# Mutations in a nanobody directed at a methyltransferase domain-containing protein

The nanobody covers a surface of a methyltransferase domain-containing protein that is built from a pair of strands, their adjoining loops and the side of a helix. Aromatic and aliphatic side chains lie here among glycines that leave the backbone accessible.

Target sequence: MVKEHLAQNIIELYQIYAQEWIELRGKGLSEKVWLDRFLSLLPSSANILDLGCGSGQPIAAYFIAQGYQITGVDASEYMIEMARQSFPEHIWVQQDFREYFTEQKFQGVLAWDSFFHLTPDDQRKMFKRFAEYAQSGTALMFSSGPEQGEAIGSLFGEPLYHASLSVEEYQTLLQDNGFKLIKMIAEDVECTGHTIWLAQYL

Starting binder sequence: EVQLQESGGGLVQAGGSLRLSCAASGSSSGFFDSGWYRQAPGKQREVVAVIIYFGGPQYVDSVKGRFTISRDNAKNTVYLQMNSLKPEDTAVYYCNVYDDEEKGKSEWGKGTLVTVSS

Co-folded model of the target and the binder:
Amino acid sequence: MVKEHLAQNIIELYQIYAQEWIELRGKGLSEKVWLDRFLSLLPSSANILDLGCGSGQPIAAYFIAQGYQITGVDASEYMIEMARQSFPEHIWVQQDFREYFTEQKFQGVLAWDSFFHLTPDDQRKMFKRFAEYAQSGTALMFSSGPEQGEAIGSLFGEPLYHASLSVEEYQTLLQDNGFKLIKMIAEDVECTGHTIWLAQYL
Amino acid sequence: EVQLQESGGGLVQAGGSLRLSCAASGSSSGFFDSGWYRQAPGKQREVVAVIIYFGGPQYVDSVKGRFTISRDNAKNTVYLQMNSLKPEDTAVYYCNVYDDEEKGKSEWGKGTLVTVSS
């Protein structure tokens, strides 16, 4: 309950500090090896859903440069307006991605550094949603914490909520929702210590 | 109530190195996220480097490759290793942590002055 309010405040934090976050994130692609793995599962010119896309930099920009079609979802009006200005030929939706309902299918679904800001219960709910976005062969990639728990950090002087499920629970949720795990590395030292999940819809 | 103590600032020649420390005390939780911020004279406080709990370290472009943020959870201490310092890095450096006991407030340190001479 108290932690749910902190989780809700994440949307407001990134809205208020959008410019500062964009500058802090920059354009570097430490995650490029994982992005290339993700793309390797997709057909050429595939459509990709980017949940928590921010301004589209640097990840969606990379996909666009590789010839993919992007639908980006982010709750921050500021971030989405920047994405529309930078990449007007792609689709950018201002919405909390917990509430993004569509009948459209995607060949790739990404939730990088956005998924772990959801509460455990909201994370569990998202796996059905990931399946609803998927068709045969759809790749799903998300980042998480390395083990079950909740943590509250600080960014720009504000609380920053994080949560993770256990490795075992994520494996069960993937399987129960039609995804086969392709690769998972906990605390990948070659990706700044990220825990990354790559799966594919059967 | 979390109390923060920054240290490690000083006067250094351009090209030199300093290591800043931010020690946190008075917290029972041990949940410390970390960031280093700086304020040059006449300017607004700006972010320098942060550790995103599940996402790892992030740096502004002006310090990438020169600065390294790190954390020692056993000591409740966050560090900023600053190499290849430039006069433009001159500022008061602040750390920031979340204080669970003040419900949704983070705490700032008092600051440590870094002066880089040419």
């Amino acid at each position: 309950m108290v932690k749910e309010h902190l989780a809700q405040n994440i949307i407001e934090l990134y809205q208020i500090y959008a410019q500062e976050w964009i500058e802090l994130r920059g354009k570097g692609l430490s995650e490029k090896v994982w992005l290339d793995r993700f793309l390797s599962l997709l057909p050429s010119s595939a459509n990709i859903l980017d949940l928590g896309c921010g301004s589209g930099q640097p990840i969606a920009a990379y996909f666009i440069a590789q010839g993919y079609q992007i639908t980006g979802v982010d709750a921050s009006e500021y971030m989405i307006e920047m994405a529309r200005q930078s990449f007007p030929e792609h689709i950018w939706v201002q919405q909390d991605f917990r509430e993004y309902f569509t009948e459209q299918k995607f060949q790739g679904v990404l939730a990088w550094d956005s998924f772990f800001h959801l509460t455990p219960d909201d994370q569990r709910k998202m796996f059905k949603r990931f399946a609803e976005y998927a068709q045969s062969g759809t790749a799903l990639m998300f980042s998480s914490g390395p083990e079950q728990g909740e943590a509250i950090g600080s960014l720009f002087g504000e609380p920053l909520y994080h949560a993770s499920l256990s490795v075992e629970e994520y494996q069960t949720l993937l399987q129960d929702n039609g995804f086969k795990l392709i690769k998972m590395i906990a605390e990948d030292v070659e990706c700044t210590g990220h825990t990354i999940w790559l799966a594919q819809y059967l | 109530e979390v109390q923060l103590q920054e240290s490690g600032g000083g006067l250094v020649q351009a090209g030199g190195s300093l290591r800043l420390s931010c020690a946190a005390s008075g917290s029972s939780s041990g949940f410390f996220d970390s960031g280093w911020y700086r304020q040059a004279p006449g300017k607004q406080r700006e972010v320098v480097a942060v550790i995103i709990y599940f996402g790892g370290p992030q740096y502004v472009d002006s310090v990438k490759g020169r600065f390294t943020i790190s954390r020692d959870n056993a000591k409740n201490t966050v560090y900023l290793q600053m190499n290849s310092l430039k006069p433009e890095d001159t500022a008061v450096y602040y750390c920031n942590v979340y204080d669970d006991e003040e419900k949704g407030k983070s705490e700032w340190g008092k600051g440590t002055l870094v002066t880089v001479s040419s």

Residues are numbered sequentially along each chain, without an antibody numbering scheme. All structures and outcomes are computed predictions, not assay results. Each variant is built on the reference, meaning the best design so far, and compared with it. Mutations always refer to the binder.

## 1. p.Val97Ile

The p.Val97Ile variant is predicted to bind about as tightly as the starting design, which remains the reference. Binder Val97, in CDR3, only grazes target Ser154, and isoleucine does the same. The extra carbon preserves a branched, nonpolar side chain and finds no new partner.

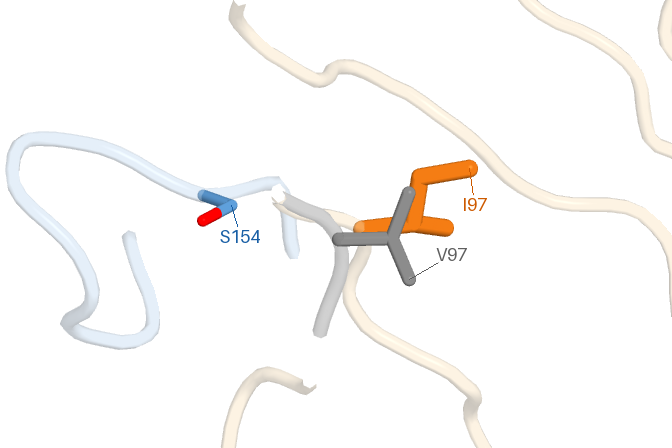
The p.Val97Ile site beside target Ser154, with the old side chain in gray, the new one in orange and the target in blue. In every panel, a dashed line is a polar contact in that particular model; the description keeps to bonds found in a majority of the models.

## 2. p.Phe31Leu/p.Tyr53Asn

With p.Phe31Leu/p.Tyr53Asn, predicted binding is essentially unchanged, and the reference stays. Neither phenylalanine nor leucine at CDR1 position 31 touches the target consistently. In CDR2, Tyr53 rests against target Ala151 and His162, whereas the shorter, polar asparagine reaches only His162. The ring's contact with Ala151 therefore appears dispensable.

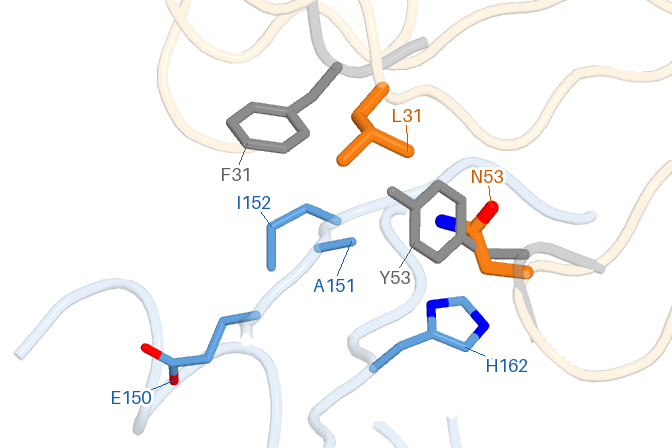
The p.Phe31Leu/p.Tyr53Asn sites with target Glu150, Ala151, Ile152 and His162.

## 3. p.Phe54Trp/p.Pro57Tyr/p.Ser106Arg

The combination p.Phe54Trp/p.Pro57Tyr/p.Ser106Arg is predicted to bind far more weakly and is discarded. No reliable placement of the binder emerges, so only the old contacts offer clues. CDR2 Phe54 sits in a pocket formed by target Phe116, Ser144 to Pro146 and His162 to Ser164. Nearby, binder Pro57 brushes target Thr192, while CDR3 Ser106 hydrogen bonds to the backbone of target Gly157.

All three replacements are larger. Tryptophan might overfill the pocket, tyrosine removes proline's restraint on the backbone, and arginine might not fit where serine does. Their effects cannot be separated.

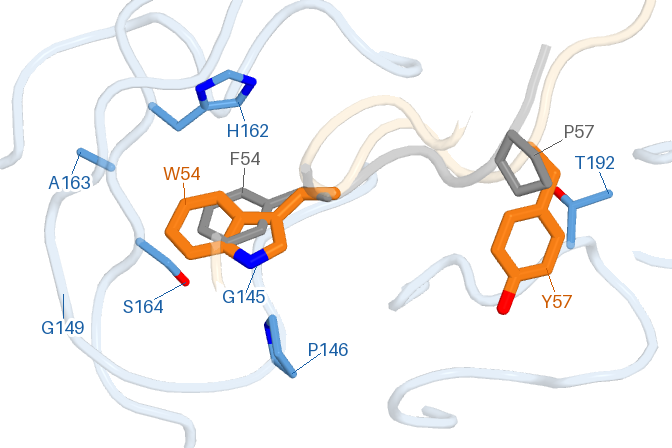
The p.Phe54Trp and p.Pro57Tyr sites among target residues including Gly145, Pro146, His162 and Thr192.

## 4. p.Tyr98Arg/p.Asp100Glu

Weaker binding is predicted for p.Tyr98Arg/p.Asp100Glu, and neither CDR3 mutation is kept. Binder Tyr98 lies across target Ile152, Gly153, Ser154 and Pro159. Arginine loses the Ser154 contact but keeps the rest and adds a hydrogen bond to the Gly153 backbone. At binder position 100, glutamate loses aspartate's glancing contact with Ile152.

A flexible, charged chain may cover this largely nonpolar patch less well than a ring, although the glutamate could also contribute.

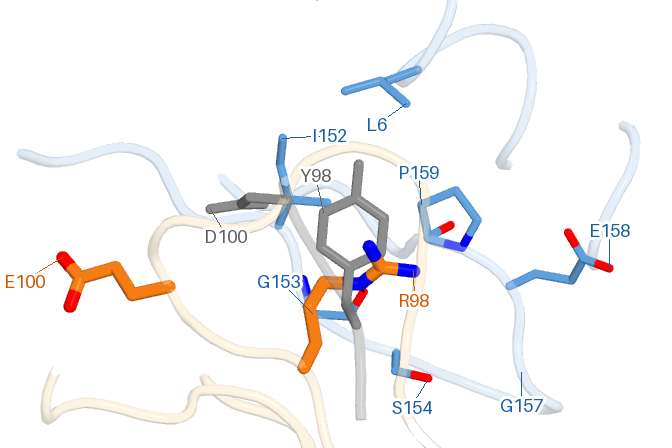
The p.Tyr98Arg/p.Asp100Glu sites with target residues including Ile152, Gly153, Ser154 and Pro159.

## 5. p.Pro57His/p.Gly104Leu

The p.Pro57His/p.Gly104Leu variant is expected to bind much more weakly, so the reference stands. Its position on the target is too uncertain for contacts to be assigned. In the reference, binder Pro57 just reaches target Thr192, and CDR3 Gly104 skims target Pro159. Such slight contacts do not explain the loss. Proline and glycine both have unusual backbone preferences, so a change in loop shape is plausible, as is crowding by leucine.

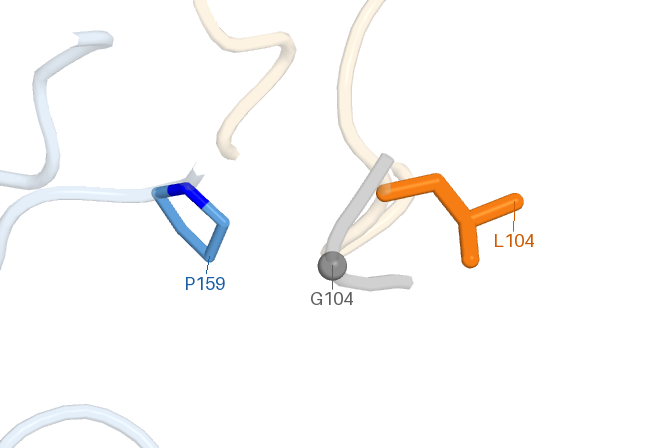
The p.Gly104Leu site near target Pro159, with the variant superimposed on the earlier design's pose.

## 6. p.Tyr53Leu/p.Phe54Tyr/p.Gly55Ser

The CDR2 variant p.Tyr53Leu/p.Phe54Tyr/p.Gly55Ser is predicted to bind more tightly and becomes the reference. Binder Leu53 keeps the contact with target His162 and gives up Ala151. Tyr54 occupies the same pocket as phenylalanine, retaining every neighbor except target Ala163. Where Gly55 offered only a backbone hydrogen bond to target His194, Ser55 also bonds to target Asp113 and, through backbone, to Thr192. Binder Ile52 loses its contact with target Leu155.

A small hydroxyl side chain suits an aspartate partner, and the added bonds may help, but no single mutation can take the credit.

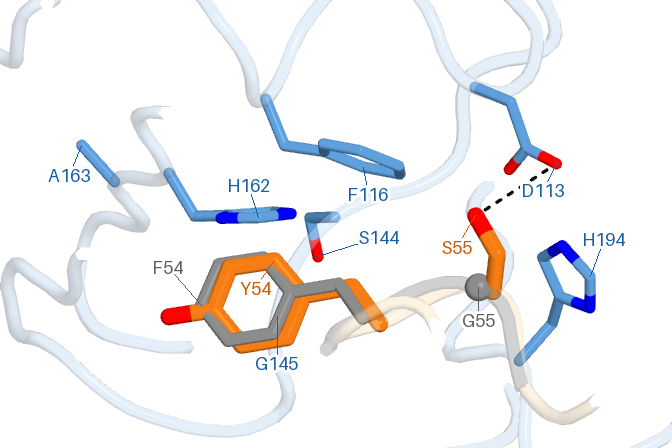
The p.Phe54Tyr and p.Gly55Ser sites with target residues including Asp113, Phe116, His162 and His194.

## 7. p.Leu53Tyr

The reversion p.Leu53Tyr makes no appreciable difference to predicted binding, and Leu53 stays in the reference. Leucine touches only target His162, while tyrosine also recovers Ala151 and forms a backbone hydrogen bond with His162. These extra contacts bring no evident benefit. The result suggests that the gain in variant 6 comes from position 54, position 55 or both.

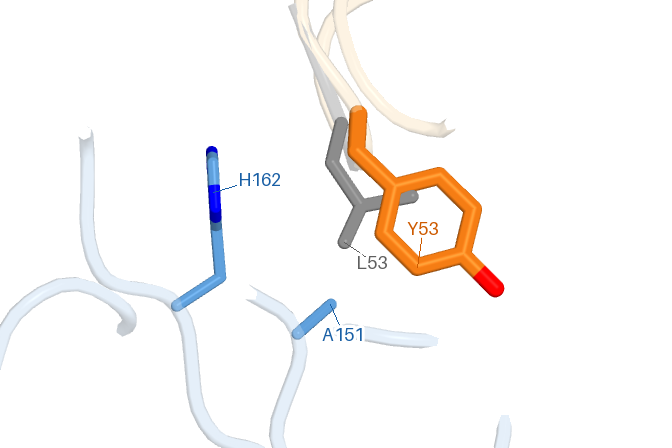
The p.Leu53Tyr site with target Ala151 and His162.

## 8. p.Phe31Trp/p.Tyr54Gln/p.Ser55Asn

For p.Phe31Trp/p.Tyr54Gln/p.Ser55Asn, the prediction is far weaker binding, and the mutations are dropped. No dependable arrangement of the complex is found. Binder Phe31 has only a marginal contact with target Ile152 in the reference, but Tyr54 fills the pocket and Ser55 bonds to target Asp113, Thr192 and His194. Exchanging the pocket's ring for a flexible, polar glutamine is a likely cost. The larger side chains at positions 31 and 55 may add to it.

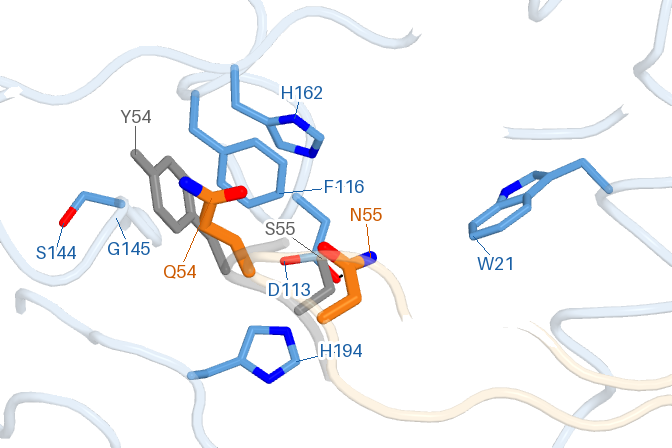
The p.Tyr54Gln and p.Ser55Asn sites with target residues including Asp113, Phe116, His162 and His194.

## 9. p.Tyr54Leu/p.Ser106Asn

The reference is retained over p.Tyr54Leu/p.Ser106Asn, which is predicted to bind more weakly. Binder Leu54 still meets target Phe116, Gly145 and His162, but misses Ser144, Pro146 and Ser164. Asn106 keeps serine's bond to the target Gly157 backbone, adds one to Ser154 and lies against Gly157 and Glu158. Elsewhere, binder Leu53 gains contact with target Ala151 and a backbone bond with His162, while binder Phe32 and Asp33 lose their packing against Ala151 and Ser154, respectively.

Because position 106 gains contacts, an underfilled pocket is the likelier cause, though this is not isolated. Leucine is nonpolar but lacks the reach and flat face of a ring.

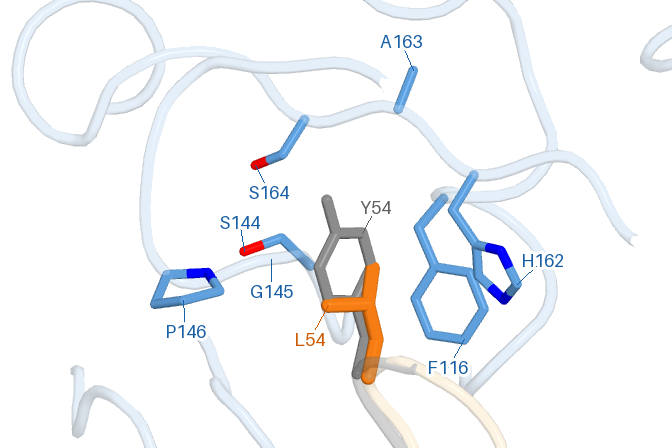
The p.Tyr54Leu site with target residues including Phe116, Ser144, Pro146, His162 and Ser164.

## 10. p.Ser55Val/p.Tyr98Phe

Predicted binding holds steady with p.Ser55Val/p.Tyr98Phe, leaving the reference in place. Binder Val55 loses the hydrogen bond to target Asp113, keeps the backbone bonds with Thr192 and His194, and nestles against Phe116 and His194. Phe98 retains target Ile152 and Pro159, trading tyrosine's contact with Leu6 for Gly153 and Ser154. Binder Asp33, Ile52 and Leu53 also gain interactions with target Ser154, Leu155 and His162, respectively.

Neither hydroxyl seems essential, although the new contacts may be compensating for their loss.

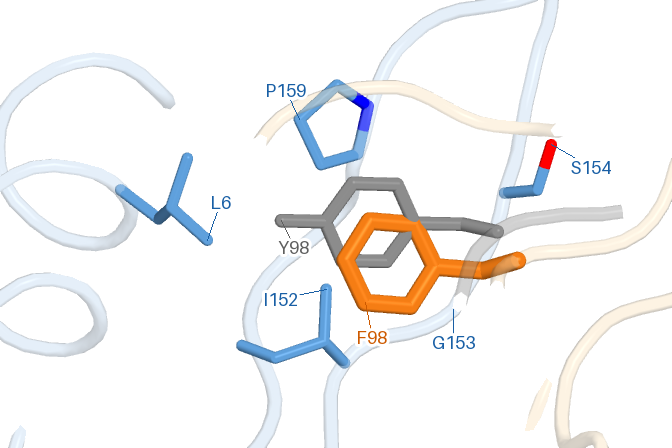
The p.Tyr98Phe site with target Leu6, Ile152, Gly153, Ser154 and Pro159.

## 11. p.Phe32Val/p.Gln58Leu

The p.Phe32Val/p.Gln58Leu variant is predicted to bind far more tightly and takes over as the reference. In CDR1, Phe32 touches only target Ala151, whereas the smaller valine meets Ala151, Ile152 and Gly153. The adjacent binder Asp33 gains a hydrogen bond to the target Ser154 backbone. In CDR2, Gln58 contacts only target Leu24, while leucine extends this to Trp21 and Arg25 on the same helix.

Valine may let CDR1 settle closer to the strand, and leucine plausibly suits the helix's nonpolar face better than an amide does. Either or both could account for the gain.

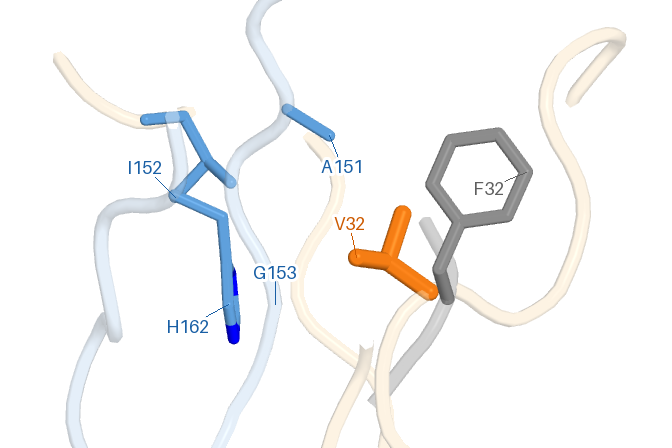
The p.Phe32Val site with target Ala151, Ile152, Gly153 and His162.

## 12. p.Ser34Ala

Tighter binding is predicted for p.Ser34Ala, which is adopted as the reference. Neither side chain at this CDR1 position has a stable contact with the target, and the only addition is a hydrogen bond from binder Ser106 to target Ser154. The contacts do not readily explain the result. Removing the hydroxyl may improve packing within the nanobody and help position the neighboring Asp33.

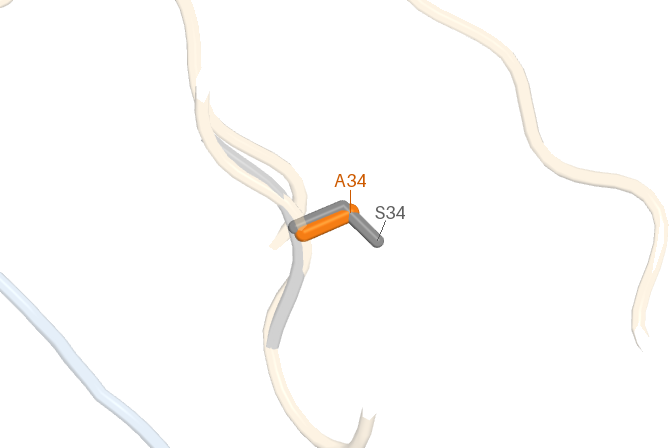
The p.Ser34Ala site, with no target residue close enough to be drawn.

## 13. p.Tyr98Trp

With p.Tyr98Trp, the binder is expected to hold the target about as tightly as before, and tyrosine is kept. The larger ring maintains contact with target Ile152 and Pro159 and exchanges Gly153 for Glu158. This patch seems to accept aromatic rings of different sizes. The bond between binder Ser106 and target Ser154 disappears without evident cost, which argues against it as the explanation for variant 12.

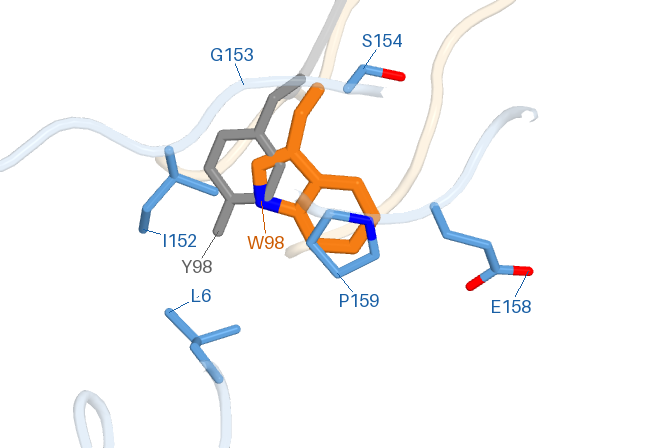
The p.Tyr98Trp site with target residues including Ile152, Gly153, Glu158 and Pro159.

## 14. p.Lys103Thr

The p.Lys103Thr mutation leaves predicted affinity about level and is not carried forward. Neither lysine nor threonine at this CDR3 position engages the target consistently, so the long side chain and its positive charge appear to matter little here.

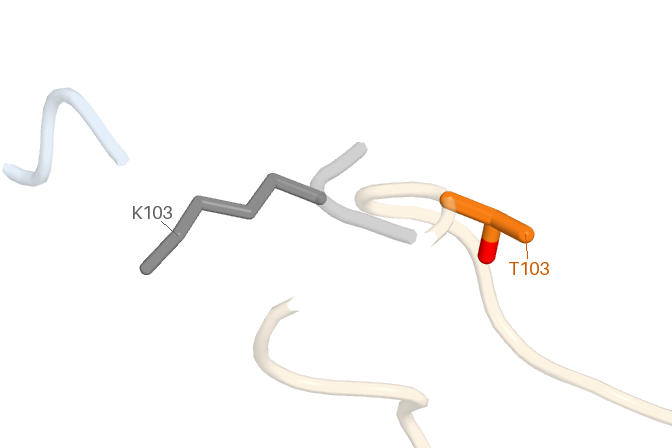
The p.Lys103Thr site, with the old binder superimposed on the new pose and no target residue close enough to be drawn.

## 15. p.Asp33Glu

The p.Asp33Glu variant is predicted to bind far more weakly, and the reference is unchanged. Binder Asp33 lies against target Gly153 and Ser154 and hydrogen bonds to both the Ser154 backbone and His162. Glutamate keeps only the Gly153 contact. Binder Val32 also loses target Gly153, Val50 loses Leu24, and Ser55 loses a bond to His194. Gains by binder Leu53 at target Ala151 and His162 do not compensate.

Since the charge is the same, geometry is the likely cause. One extra methylene appears to carry the carboxylate past its partners and unsettle the surrounding interface.

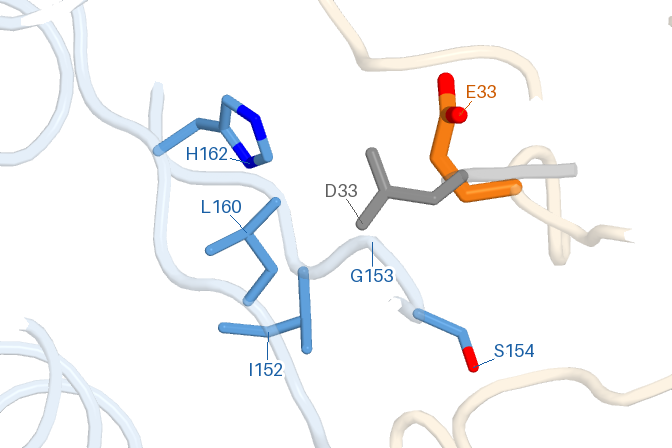
The p.Asp33Glu site with target residues including Gly153, Ser154 and His162.

## What the predictions favor at this surface

The best design overall is variant 12, which carries p.Phe32Val/p.Ser34Ala/p.Tyr53Leu/p.Phe54Tyr/p.Gly55Ser/p.Gln58Leu. Its interface is modelled with confidence, and it is predicted to bind far more tightly than the starting design.

Final binder sequence: EVQLQESGGGLVQAGGSLRLSCAASGSSSGFVDAGWYRQAPGKQREVVAVIILYSGPLYVDSVKGRFTISRDNAKNTVYLQMNSLKPEDTAVYYCNVYDDEEKGKSEWGKGTLVTVSS

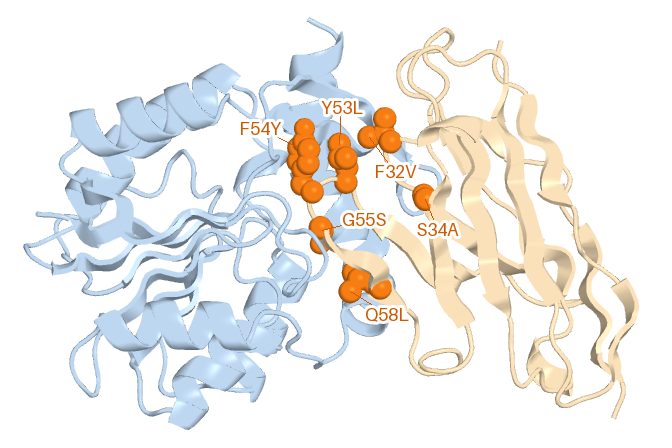
The whole final complex, with the target in pale blue, the binder in pale orange and side chains that differ from the start as orange spheres.

The predictions favor aspartate at binder position 33, bridging target Ser154 and His162, and phenylalanine or tyrosine at 54, in the pocket beside target Phe116. Position 55 accommodates a compact residue, with serine reaching target Asp113. An aromatic ring at 98 suits target Ile152 and Pro159. Valine at 32 against the strand and leucine at 58 against the helix are favored as a pair, and alanine at 34 seems to help indirectly. Binder Tyr37, Val47, Val50, Val60, Asn96 and Trp108 also contact the target, around Leu24 and Ser154 to Gly157, but are untested.

Binder positions 53, 97 and 103 tolerate the replacements tried. The clearest change to avoid is lengthening Asp33 to glutamate. Tryptophan, glutamine or leucine at 54, arginine at 98, and replacement of Pro57 or Gly104 also warrant caution, although each accompanies weaker predicted binding only in combination with other mutations.